The target is a cytochrome b5 heme-binding domain-containing protein from Ditrysia.

Target sequence: MTEAVRYSRAEVAEKTGRNAAPVWIIYKDSVYDVTKYVAEHPGGPELVTDEAGTDCTKVFHEAGHTADAYTILAKYKIGELHEEEKHYDANGKKKKIVAVKPDGQTRTCLNKVTCGLLG

Starting minibinder sequence: QSMMERLLRRSPRVARIFRKLVRAAERGAPNEEIRGYYLQARDVILRDERLRPYLRAFKAYLFMMLQ

All structures and binding changes described here are computational predictions, not measurements.

The first design carries F63Y, which is computed to be strongly negative for binding. In the starting binder, the first incumbent, Phe63 of helix 4 nestles against the target's Ile25, Tyr37, Val48 and Phe60. With tyrosine, no reliable bound arrangement emerges. The swap adds only a hydroxyl, so this largely nonpolar pocket probably lacks the room or a polar partner for it.

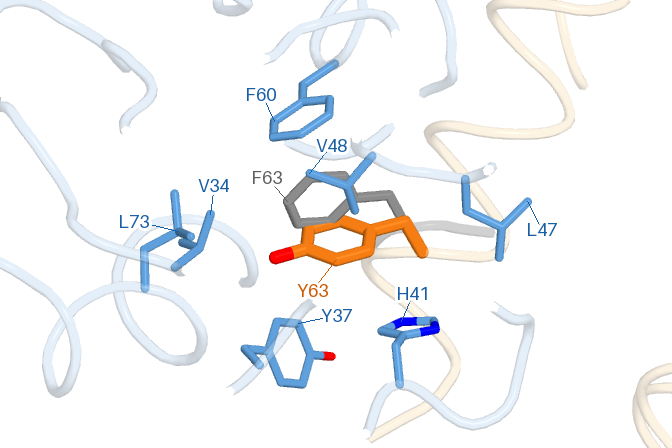
F63Y near target Tyr37, Val48 and Phe60, with the old side chain gray, the new one orange and target residues blue. These views use one predicted model apiece and draw its polar contacts as dashes; only those that persist from model to model count as bonds in the text.

Next, M3F, Y38L, R42Y and R56M are examined together, and predicted binding is greatly diminished. In the incumbent, Met3 touches target Glu62, Tyr38 hydrogen-bonds to target Glu46, and Arg42 and Arg56 form salt bridges with target Glu46 and Glu51. The variant cannot be placed with confidence. Removing three partners of acidic residues is a plausible cause, though no single swap can be blamed.

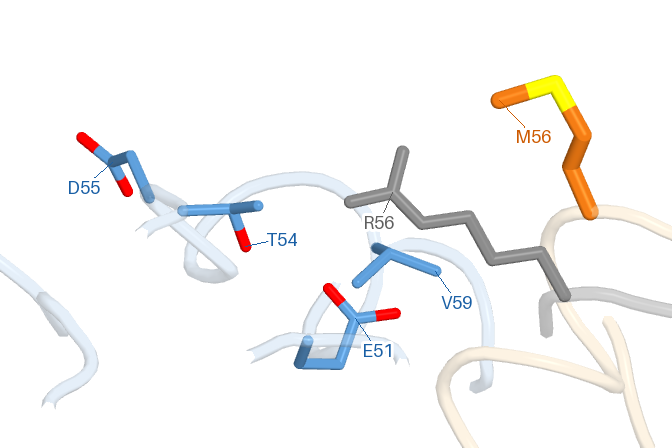
R56M laid onto the earlier pose, near target Glu51 and Val59.

For the design with M3E, R35Y, Y61F and F63R, modelled affinity falls far below the incumbent's. Its pose is uncertain. Binder Arg35 had hydrogen-bonded to the backbone of target Gly43, and Tyr61 had rested on target Ala63 and His65. Among the four swaps, a charge in the nonpolar pocket of Phe63 is an obvious suspect.

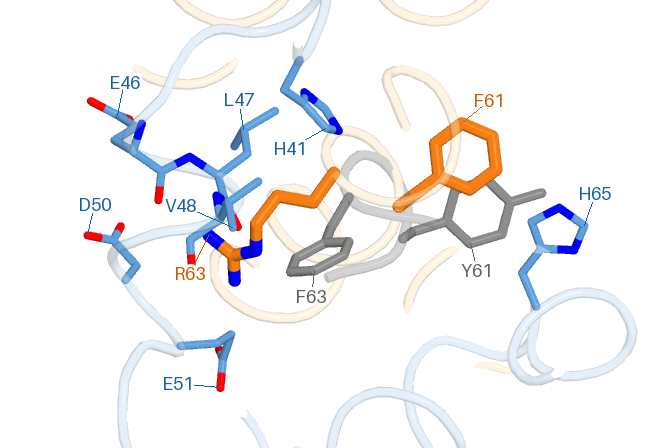
F63R and Y61F laid onto the earlier pose, near target Leu47, Val48 and His65.

Bearing M64F, the binder is predicted to bind less strongly. Met64 in helix 4 lies against target Phe60, Ala69 and Ile72; phenylalanine keeps these contacts and adds His65 and Leu73. Touching more of the target does not help here, perhaps because a rigid ring fits less comfortably than a flexible chain.

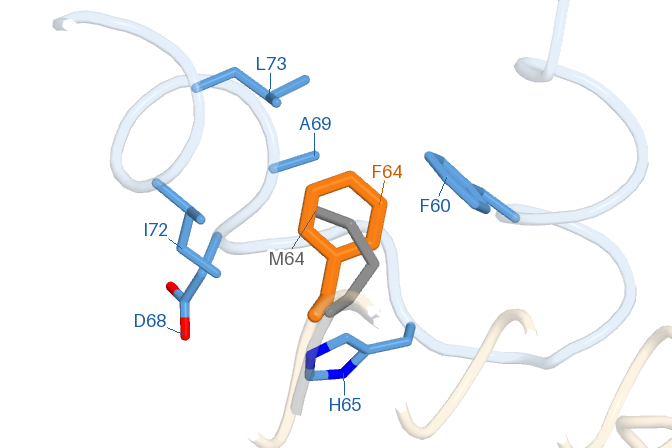
M64F among target Phe60, His65, Ala69, Ile72 and Leu73.

Computed binding with Y38N, A60G, F63L and L66G worsens sharply. No dependable pose is found. All four swaps shrink interface side chains, including binder Ala60 against target Val59 and Phe60, and Leu66 against target His41 and Pro42. Lost packing could combine with the tendency of glycine to loosen a helix.

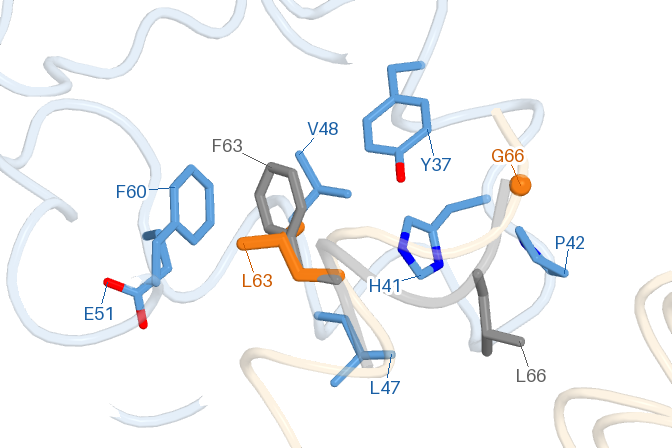
F63L and L66G near target Tyr37, His41, Pro42 and Phe60.

Predicted affinity after N31H and L66V stands above that of the incumbent, and this design takes its place. His31 in helix 3 rests on target Pro42, as asparagine did. Val66 meets target Ile72, giving up leucine's contacts with Tyr37, His41 and Pro42. Binder Tyr38 also loses its hold on target Glu46, and Gln67 leaves target Ile72. These contacts do not explain the gain, which belongs to the pair of swaps.

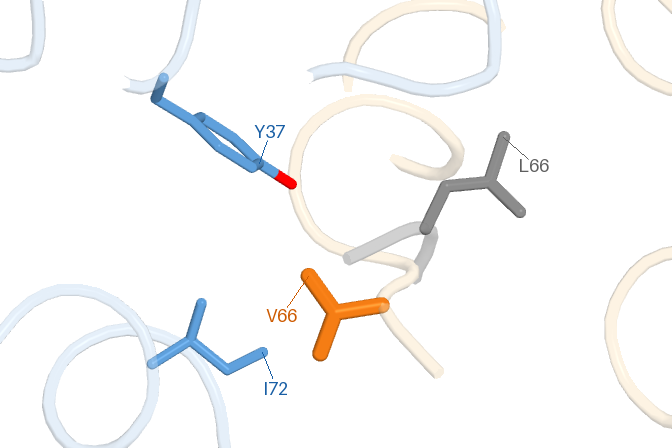
L66V near target Tyr37 and Ile72, with the old binder laid onto the new pose.

Combining K59R with Y61H is computed to be negative for binding. In helix 4, Arg59 reproduces lysine's packing on target Leu47 and its salt bridge with Asp50. His61 trades tyrosine's packing on target Ala63 and His65 for a hydrogen bond to the Ala63 backbone, while binder Ala57 loses touch with that residue. Reduced packing may outweigh the polar gains, and neither swap is kept.

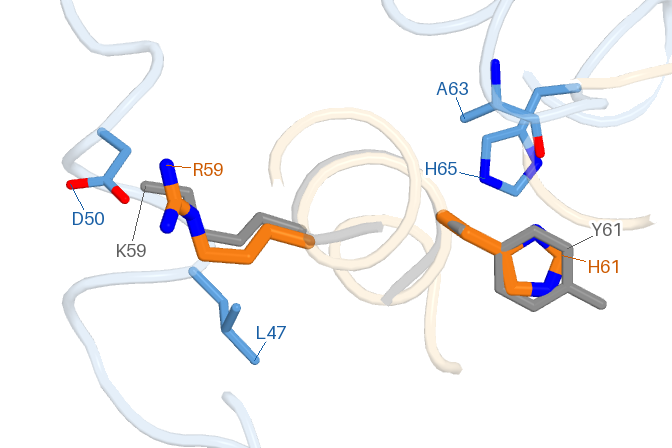
Y61H and K59R beside target Leu47, Asp50, Ala63 and His65.

When Y61H, M64A, M65L and Q67L are examined together, predicted binding is enhanced, making this the incumbent. The pose shifts. Leu67, at the binder's tip, covers target Tyr37, Phe60, Ala69 and Leu73, whereas glutamine had no steady contact. Ala64 settles on target Val59 and Phe60, His61 rests on target Ala63, and Leu65 only grazes the surface.

Binder Phe63 gains target Leu47 and Cys56, Val66 reaches target Pro42, and Met3 releases target Glu62. Shrinking position 64 may let the terminal leucine take over much of methionine's hydrophobic patch, although no swap is tested alone.

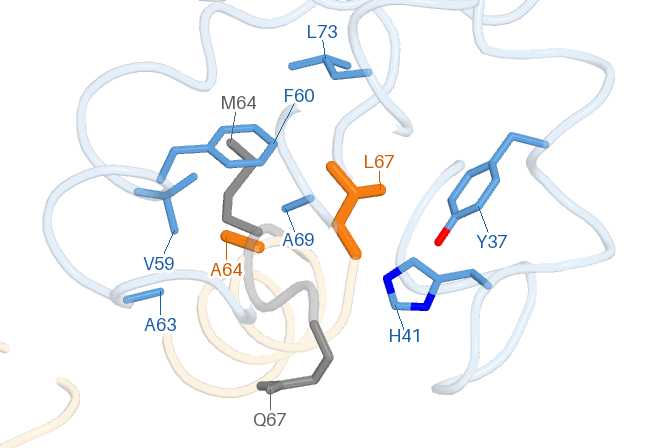
M64A and Q67L near target Tyr37, Phe60, Ala69 and Leu73, with the old binder laid onto the new pose.

With I34V, F63L, L65N and V66L on the binder, expected affinity drops steeply. The complex is no longer convincingly modelled. Ile34 and Val66 had both leaned on target Pro42, and Phe63 had filled the space among target Leu47, Val48, Glu51, Cys56 and Phe60. Disturbing both sites may be too much.

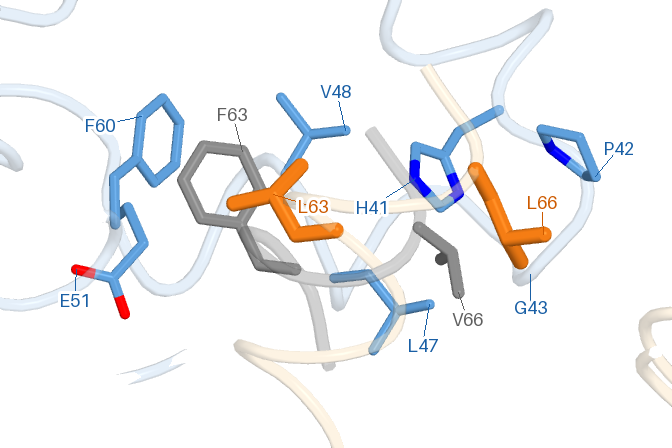
F63L and V66L near target Pro42, Leu47, Val48 and Phe60.

Bearing V66A alone, the binder is predicted to bind far less strongly. Alanine still touches target Pro42, so the contacts offer little explanation. Valine's two extra methyl groups may give a snugger fit against the proline ring.

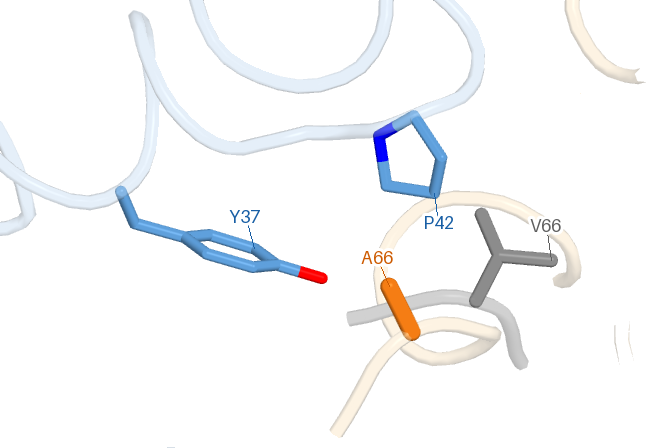
V66A near target Tyr37 and Pro42, with the old binder laid onto the new pose.

Modelled binding with F63L and L65I worsens greatly. Again there is no trustworthy pose. Since binder Leu65 hardly meets the target, suspicion falls mainly on position 63, where leucine is hydrophobic but lacks the broad, flat face of phenylalanine.

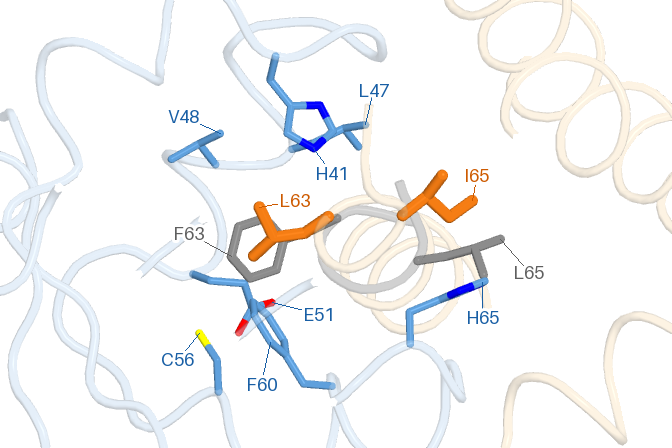
F63L and L65I near target Leu47, Val48, Phe60 and His65.

Computed affinity after R35Y stands far below that of the incumbent. Arg35 in helix 3 now both hydrogen-bonds to the backbone of target Gly43 and forms a salt bridge with Glu46. Tyrosine preserves only the packing on Gly43 and Gly44. Binder Tyr38 and Arg42 engage Glu46 instead, apparently without making up the loss, and Leu67 slips off target Ala69.

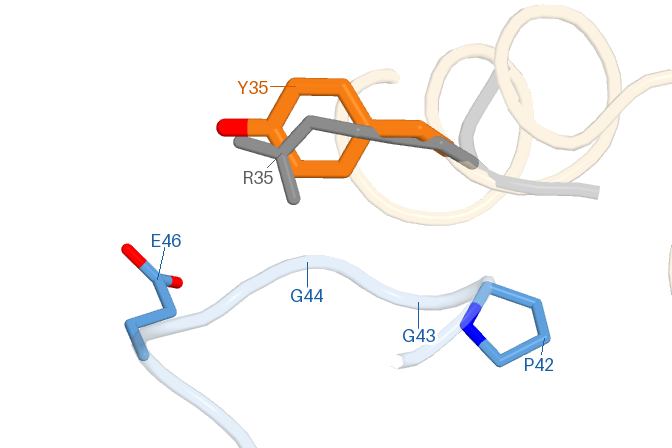
R35Y beside target Gly43, Gly44 and Glu46.

K59R on its own is computed to be positive for binding, and it is carried forward. Arginine, like lysine, lies on target Leu47 and pairs with Asp50. The partners are unchanged, but the broader guanidinium group may meet the carboxylate with better geometry. Its earlier pairing with Y61H, in a different background, gave no sign of this benefit.

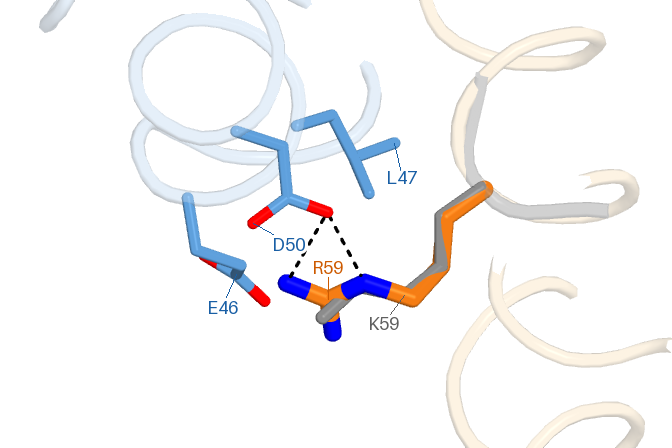
K59R beside target Glu46, Leu47 and Asp50.

Here R35N is examined, and predicted binding is much diminished. Asparagine retains the hydrogen bond to the backbone of target Gly43 but loses Gly44 and the salt bridge with Glu46, which binder Tyr38 and Arg59 take up. Taken with the tyrosine result, this suggests that position 35 needs arginine's charge and reach, and that the hydrogen bond alone is insufficient.

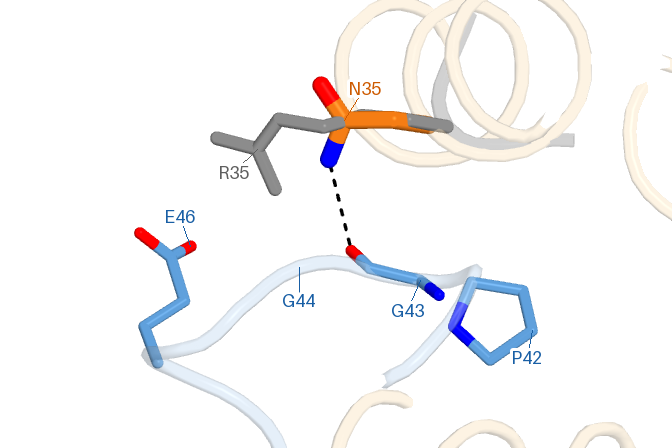
R35N beside target Gly43, Gly44 and Glu46.

For the H31F design, modelled affinity is far lower than the incumbent's. His31 by now hydrogen-bonds to the backbone of target Glu40 while resting on Pro42. Phenylalanine keeps the proline contact, but its ring cannot make that bond, which probably accounts for the loss.

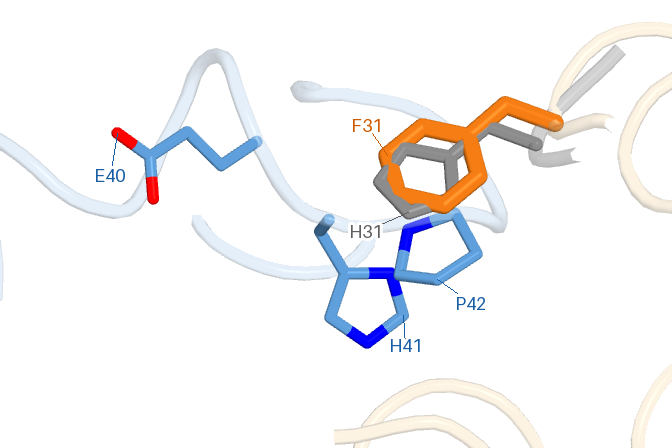
H31F beside target Glu40, His41 and Pro42.

Bearing R35G, R56V, H61Y and L65K, the binder is expected to bind much less strongly. Its position on the target is unresolved. The swaps remove the arginines that pair with target Glu46 and Glu51, the second of which also hydrogen-bonds to the Asp50 backbone. Those losses are likely contributors, though they cannot be separated from the changes at 61 and 65.

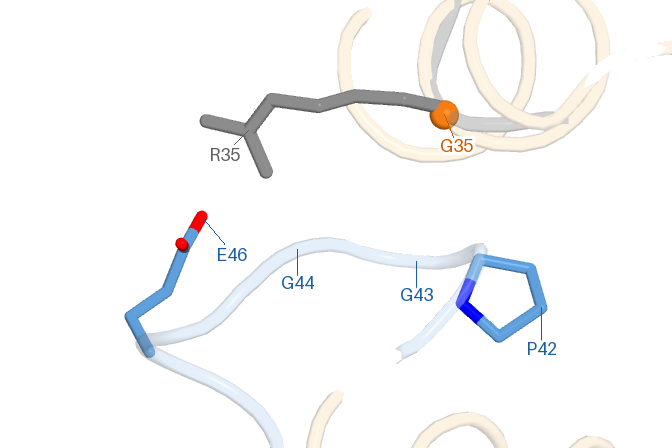
R35G laid onto the earlier pose, near target Gly43, Gly44 and Glu46.

Predicted binding with R35W and V66A worsens considerably. Tryptophan spreads over target Pro42, Gly43, Glu46 and Leu47 but makes neither of arginine's polar bonds. Ala66 touches target Tyr37 in place of Pro42, and binder His31 and Arg56 lose their hydrogen bonds to the target backbone. Wider packing evidently does not compensate, though V66A was already costly alone.

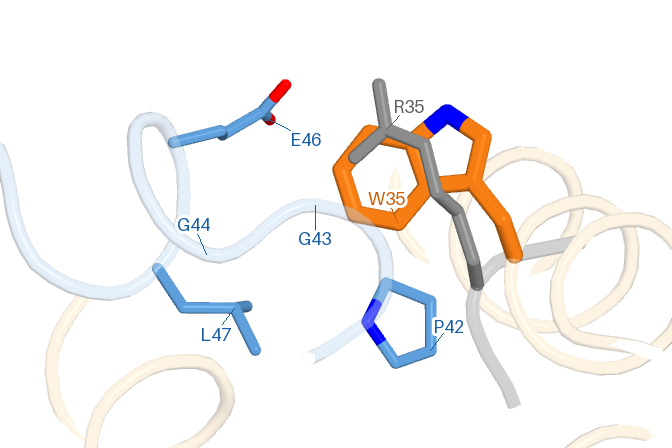
R35W against target Pro42, Gly43, Glu46 and Leu47.

Computed affinity after H31W stands far below that of the incumbent. No credible pose remains. Tryptophan can donate a hydrogen bond, but its bulk may prevent it from sitting on target Pro42 and reaching the Glu40 backbone as histidine does.

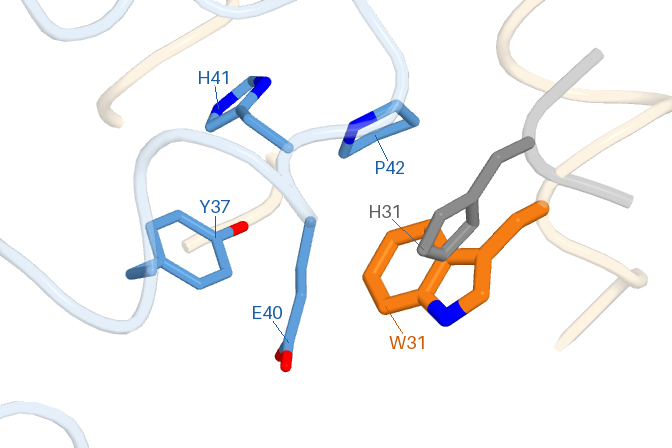
H31W near target Glu40, His41 and Pro42.

S2R with F63E is computed to be strongly negative for binding. This design also lacks a well-defined pose. Binder Ser2 merely brushes target Glu62, so the likelier cause is glutamate at 63, which would put a negative charge in a hydrophobic pocket bordered by target Glu51.

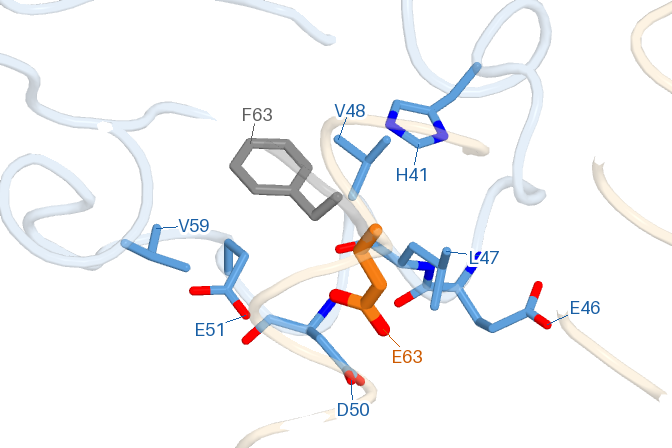
F63E laid onto the earlier pose, near target Leu47, Val48 and Glu51.

The best design overall is the incumbent established by K59R, which also carries N31H, Y61H, M64A, M65L, L66V and Q67L. Its interface is confidently modelled, and it is predicted to bind far better than the starting binder.

Final sequence: QSMMERLLRRSPRVARIFRKLVRAAERGAPHEEIRGYYLQARDVILRDERLRPYLRAFRAHLFALVL

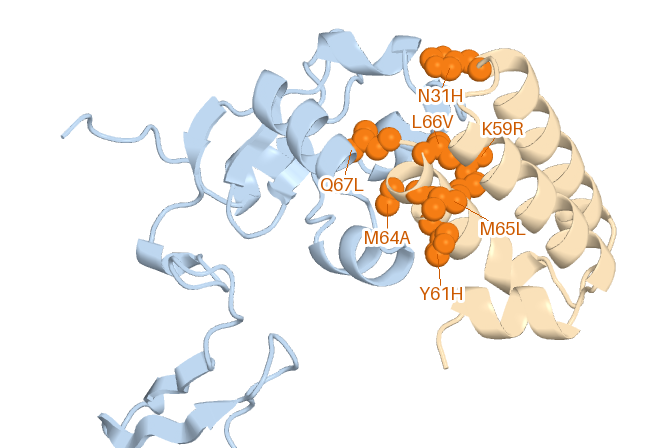
The final complex, with the target pale blue, the binder pale orange and side chains that differ from the start as orange spheres.

The predictions favor a hydrophobic center built on binder Phe63, set among target Leu47, Val48, Cys56 and Phe60. Every design replacing it fares much worse, although only tyrosine is tested alone. Nearby, they favor valine over alanine at 66, against target Pro42, and a small Ala64 together with a Leu67 that covers target Tyr37, Phe60, Ala69 and Leu73.

Around this center, the predictions favor binder arginines at 35, 59 and 56, facing target Glu46, Asp50 and Glu51 respectively, with single-swap evidence for the first two. Position 31 does best with a compact, polar histidine that reaches the backbone of target Glu40. They argue against polar or charged groups at 63, neutral replacements at 35, larger rings at 31, and bulk that adds contacts without improving the fit.